The target was a bacterial DUF1844 domain-containing protein.

Target sequence: MVEEKMSQSEMQFIQFVSMLSNSAMQHLGKFINPVTGKIEKSLEAAKATIDLLAMFKEKTKNNLTRREEETLNNSLANLQLNYADEAKREEEKPKGETKKSP

Starting nanobody (numbered sequentially, not by an antibody scheme): QVQLVESGGGLVQAGGSLRLSCAASGRTSSTYTIGWFRQAPGKEREIVGAIDLNGGYLYYADSVRGRVTISRDYAQNTVYLQMNSLKPEDTAVYYCAASTNLLFFLVSSPSNYDYWGQGTQVTVSS

A model of the two together, with the target as the first chain:
Amino acid sequence: MVEEKMSQSEMQFIQFVSMLSNSAMQHLGKFINPVTGKIEKSLEAAKATIDLLAMFKEKTKNNLTRREEETLNNSLANLQLNYADEAKREEEKPKGETKKSP
Amino acid sequence: QVQLVESGGGLVQAGGSLRLSCAASGRTSSTYTIGWFRQAPGKEREIVGAIDLNGGYLYYADSVRGRVTISRDYAQNTVYLQMNSLKPEDTAVYYCAASTNLLFFLVSSPSNYDYWGQGTQVTVSS
Repeated sequence: MVEEKMSQSEMQFIQFVSMLSNSAMQHLGKFINPVTGKIEKSLEAAKATIDLLAMFKEKTKNNLTRREEETLNNSLANLQLNYADEAKREEEKPKGETKKSP
Repeated sequence: QVQLVESGGGLVQAGGSLRLSCAASGRTSSTYTIGWFRQAPGKEREIVGAIDLNGGYLYYADSVRGRVTISRDYAQNTVYLQMNSLKPEDTAVYYCAASTNLLFFLVSSPSNYDYWGQGTQVTVSS
């Protein structure tokens, strides 16, 4: 049972991680872009977003609650796995057409 | 306490369309995701798609991508699942579910959803 009470600061931190994670997943082609209603895949943008989260983890080292740290670590691990899978899928595409990056 | 009520199920011929509705009521302010799941006889419950109520991100399972659309009506607190080009293998009980988890990308696991509707039957005949 996860306790529902989080501080406002902790909630905002987790929401921020969620926003960047969703953006990365959208760039990986896993989520549909909410503004355009289309899949707008860009491995370059996904990697940049994941790298931002990794930078954020480094900058906040030793300054996070347990829940914040677990959320960030789990999100990064999941995103890095999804990135690796998608990058491999792109290398294995037969002479495929790639849309120009956004 | 969140209550979810599905509607719109029924019998349809292959190639047809149905629109399912998920009406949410109660304390919905802490609900961040609405997901659609389905369970065919003898199978495990599986994700169909989901919507992030904060950011509007959409996820569709590969088995239905291109054939379904999730949308919402903020005024009526209702989420829709439009299903097109239906196939006999789409026959299942369809459930909407709500999650209080802030992390949308965990969307595909039923264990991440805290509230469930009673389900609506969709039957696709040949």

All structures and binding outcomes here were computed, and none was measured.

The first mutant, G56→L in the nanobody's CDR2, was expected to be a much weaker binder than the starting design. Glycine had only grazed target P34, and with leucine the nanobody could not be placed reliably on the target. The loop may need glycine's small size or its unusual backbone freedom. The starting design remained the parent, the best sequence so far and the basis for the next mutant.

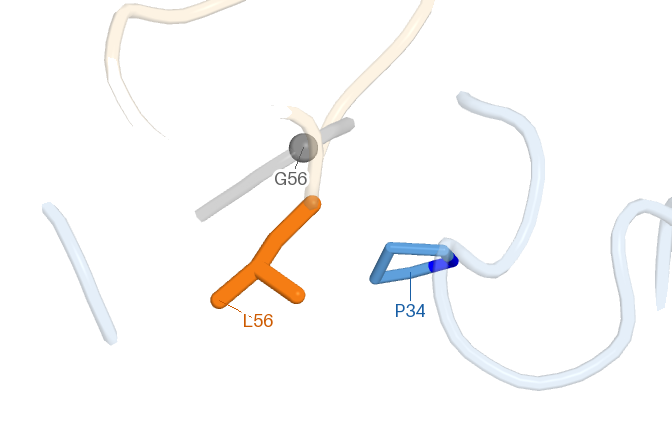
G56→L overlaid on the parent's pose near target P34, with the old side chain in gray, the new one in orange and target residues in blue. The close-ups each come from a single predicted structure, whose polar contacts are dashed; the text counts only contacts that most of the models share.

L106→F, in CDR3, left predicted binding about the same. Leucine had no consistent partner, whereas phenylalanine reached target N78. Binder R65 and F105 also picked up target I39 and L79, respectively, but binder Y57 and F105 both lost target F31. The gains and losses may have cancelled, and the substitution was not kept.

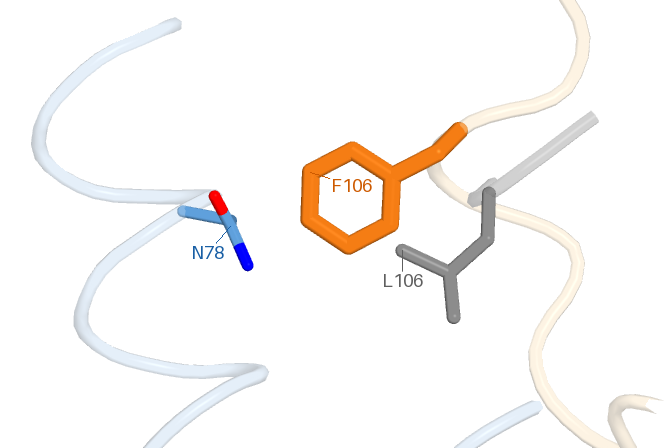
L106→F beside target N78.

With F104→V in CDR3, the modelled interaction got much weaker. The phenylalanine had rested against target N22 and F31, while the valine mutant gave no trustworthy binding geometry. A short, branched side chain probably could not span the space filled by the ring or replace its aromatic packing. F104 stayed.

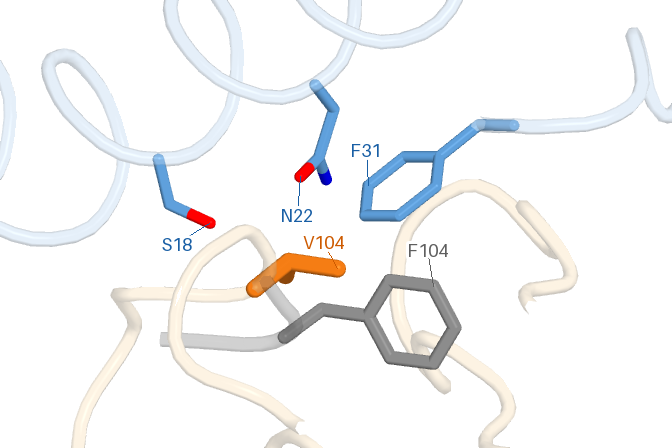
F104→V with target S18, N22 and F31.

G55→A, in CDR2, made no appreciable difference to predicted binding. Alanine, like glycine, merely brushed target P34. There seemed to be room for a methyl group but little for it to reach, and the parent was unchanged.

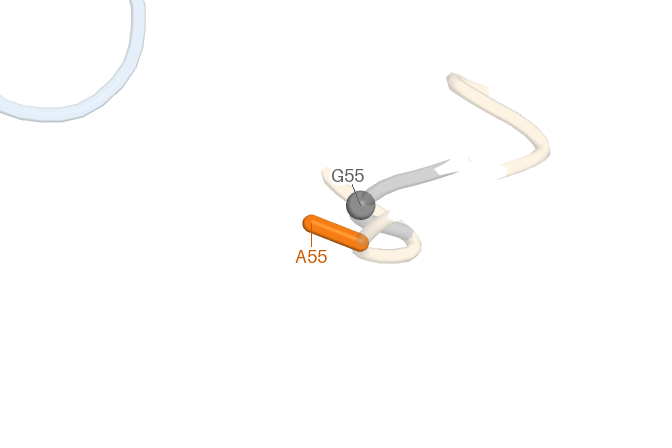
G55→A, with no target residue near enough to be drawn.

Predicted binding was stronger with F105→I in CDR3. Isoleucine touched the same target residues as phenylalanine: S21, M25, F31, S75 and N78. The contacts alone therefore did not explain the gain, although a smaller, branched hydrophobic group may have fitted more comfortably among the target's helices and adjoining loop. This mutant became the parent.

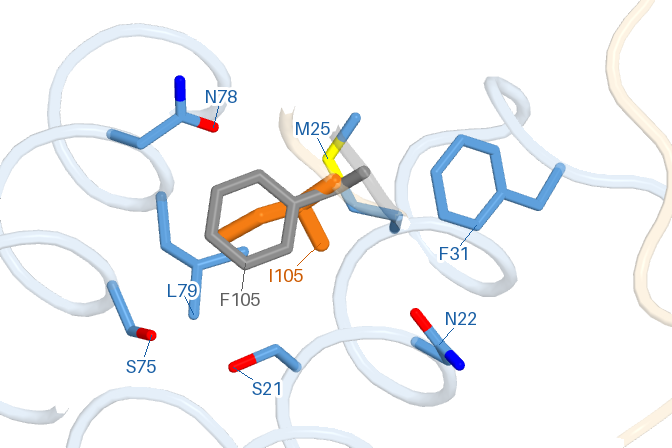
F105→I among target S21, M25, F31, S75, N78 and their neighbours.

V107→P, also in CDR3, made the modelled interaction much weaker and was discarded. Proline preserved valine's contact with target F31, but nearby binder I105 lost target S21. Because proline restricts the backbone and lacks an amide hydrogen, it may have distorted the loop even while keeping its own partner.

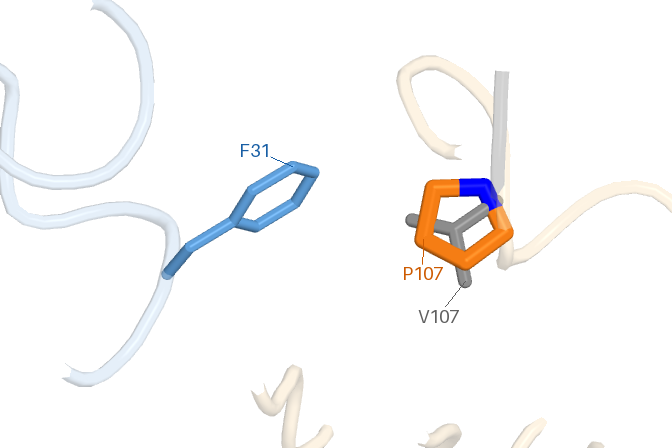
V107→P next to target F31.

The CDR3 mutant L103→F was expected to be a weaker binder than the parent. Leucine had bridged target S18 and T71, both in helices, whereas phenylalanine held only T71. The flat, rigid ring apparently matched this surface less well, and leucine was retained.

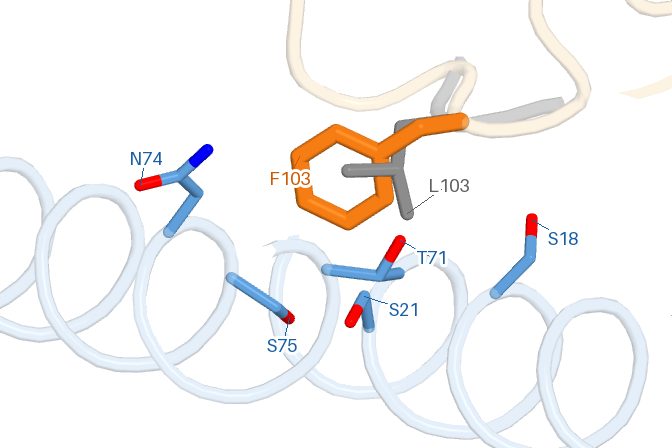
L103→F with target S18, S21, T71, N74 and S75.

With L103→W at the same position, predicted binding was much weaker. In place of leucine's packing against target S18 and T71, there was no dependable model of the complex. Together with the phenylalanine result, this suggested a site with limited room, where the penalty grew with the size of the ring. Leucine again stayed.

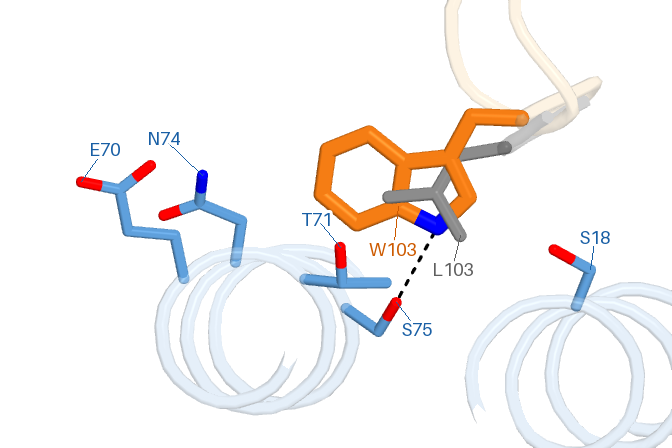
L103→W with target S18, E70, T71, N74 and S75.

Back in CDR2, L58→V left the modelled interaction essentially unchanged and was not adopted. Both residues formed a backbone-to-backbone hydrogen bond with target I32. Such a bond uses no side-chain atoms, which probably explained why shortening the side chain mattered so little.

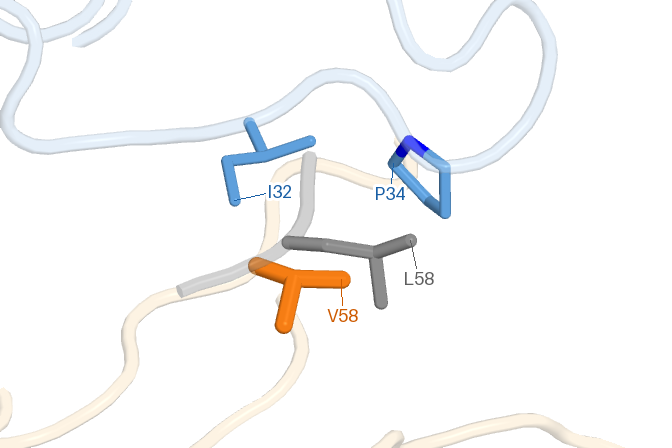
L58→V near target I32 and P34.

G56→Y gave weaker predicted binding. Where glycine had skimmed target P34, tyrosine made only glancing contact with I32, N33 and P34. Binder L58 gained packing against target P34, but binder D52 lost its hydrogen bond to target N22, and binder L102 lost target Q15. The added bulk seemed to shift the interface while contributing little itself. Neither leucine nor tyrosine had matched glycine, which was kept.

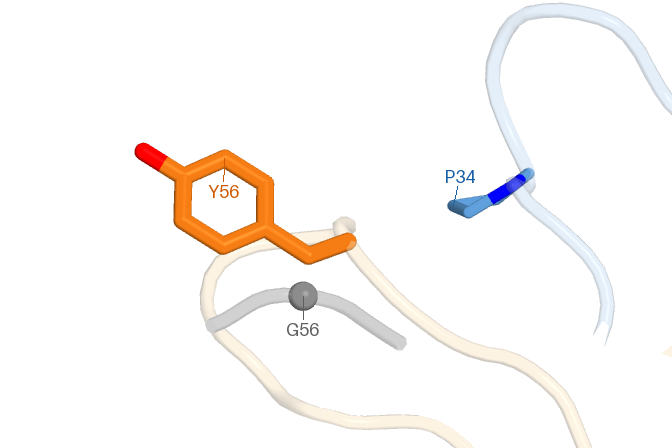
G56→Y beside target P34.

The modelled interaction got much weaker with Y59→N in CDR2. Tyrosine had leaned on target F31, and the asparagine mutant had no convincing bound arrangement. A small polar amide was presumably a poor replacement for a broad ring against this hydrophobic loop residue. As at binder position 104, the aromatic partner of F31 stayed in the parent.

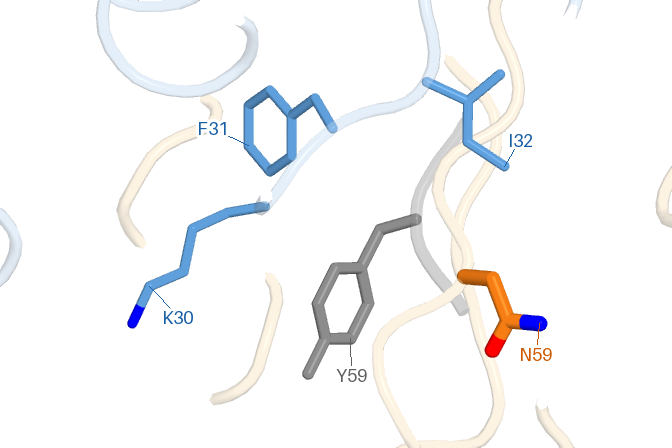
Y59→N overlaid on the parent's pose, with target K30, F31 and I32.

The L58→T mutant was expected to bind about as well as the parent, and was not carried forward. The main-chain hydrogen bond to target I32 survived once more. Since hydrophobic valine and polar threonine were both tolerated, backbone placement appeared to matter more here than side-chain chemistry.

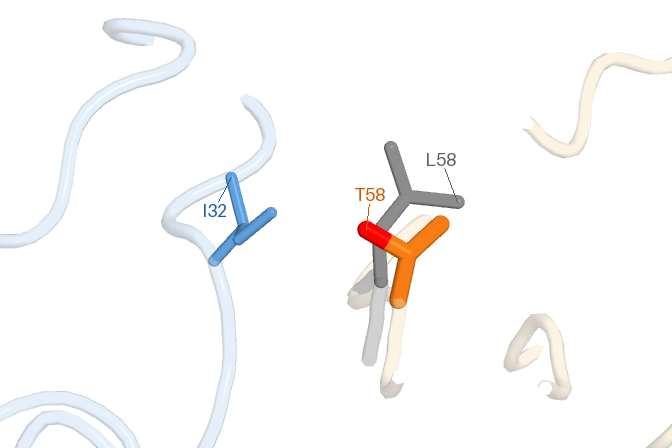
L58→T next to target I32.

L102→M, in CDR3, made the modelled interaction stronger. Like leucine, methionine lay against target I14 and Q15 and hydrogen-bonded through its backbone to target S18. No new contact accounted for the improvement, though the longer, more flexible side chain may have followed the helix surface more closely. M102 joined I105 in the parent.

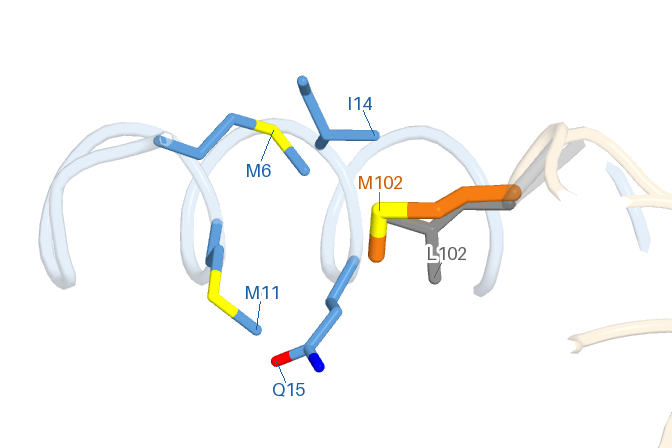
L102→M with target M6, M11, I14 and Q15.

The CDR2 mutant G55→E was expected to be a stronger binder. Glycine had scarcely reached target P34, whereas glutamate packed against target M19 and hydrogen-bonded to target N22. Binder Y57 also gained a hydrogen bond to target Q26. Glutamate offers methylene groups for packing and a carboxylate that accepts hydrogen bonds, so it probably supplied the reach and polarity that alanine had lacked. This mutant became the parent.

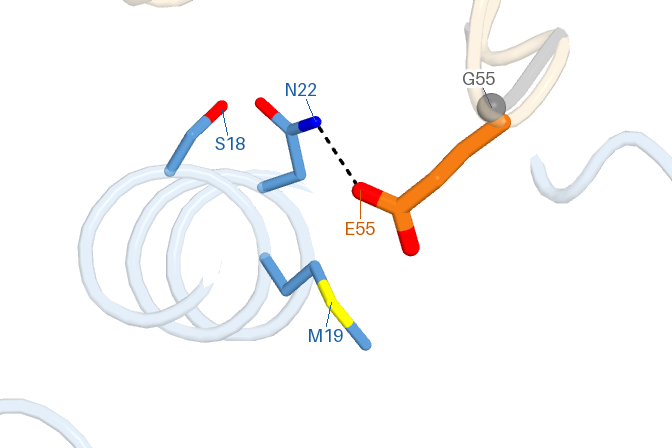
G55→E with target S18, M19 and N22.

Predicted binding was weaker with L103→A, which was set aside. In this parent, leucine contacted target S18, T71 and S75, while alanine managed only a faint touch on S18. Binder Y57 lost its hydrogen bond to target Q26, and binder I105 lost target F31. New packing of binder L58 on target I32 and binder V107 on target F31 did not compensate. With smaller and larger replacements both faring worse, position 103 seemed to need a medium-sized side chain.

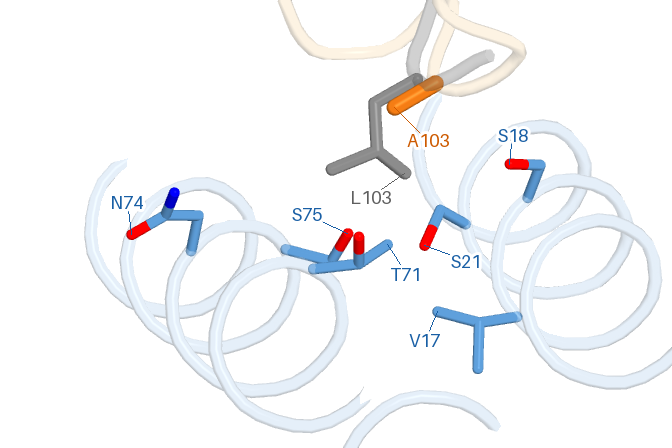
L103→A with target V17, S18, S21, T71, N74 and S75.

I105→F restored the original CDR3 residue, and the modelled interaction got weaker. Phenylalanine kept target S21, M25, F31, S75 and N78 but missed L79, which isoleucine reached in this parent. Binder L58 gained packing on target I32, while binder Y57 lost both its hydrogen bond to target Q26 and its contact with target N33. Isoleucine had thus been favored in two sequence backgrounds, plausibly for its shape, and it stayed.

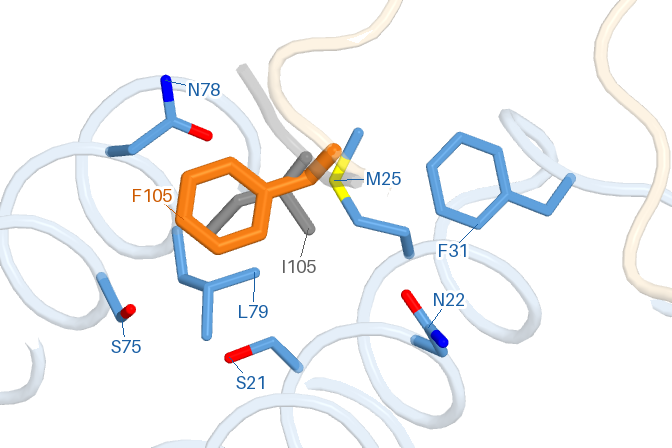
I105→F among target S21, N22, M25, F31, S75, N78 and L79.

The best design overall was G55→E/L102→M/F105→I. Its complex was modelled with confidence, and its predicted binding was much stronger than that of the starting nanobody.

Final sequence: QVQLVESGGGLVQAGGSLRLSCAASGRTSSTYTIGWFRQAPGKEREIVGAIDLNEGYLYYADSVRGRVTISRDYAQNTVYLQMNSLKPEDTAVYYCAASTNMLFILVSSPSNYDYWGQGTQVTVSS

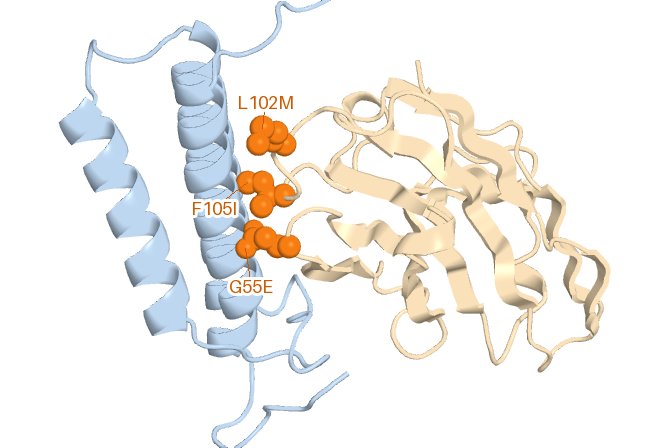
The whole final complex, with the target in pale blue, the nanobody in pale orange and the side chains that differ from the start as orange spheres.

Taken together, the predictions favored a binder that laid aliphatic CDR3 side chains along the target's helices. They preferred flexible methionine at 102, which in the final model met target M11, I14 and Q15; medium-sized leucine at 103, against target S18, T71 and S75; and branched isoleucine at 105, in the site lined by target M25, F31 and L79. Around target F31, they favored keeping the binder's aromatic Y59 and F104. Binder Y57 joined that cluster and framework Y60 covered target I32, though neither was tested by substitution.

Elsewhere in CDR2, the predictions favored glutamate at 55, long and polar enough to engage target M19 and N22, along with glycine at 56. Binder position 58 accepted each side chain tried while its backbone held target I32. The changes to avoid in the binder, by these predictions, were bulk at 56, a large ring or alanine at 103, small replacements for the rings at 59 and 104, a return to phenylalanine at 105, and proline at 107.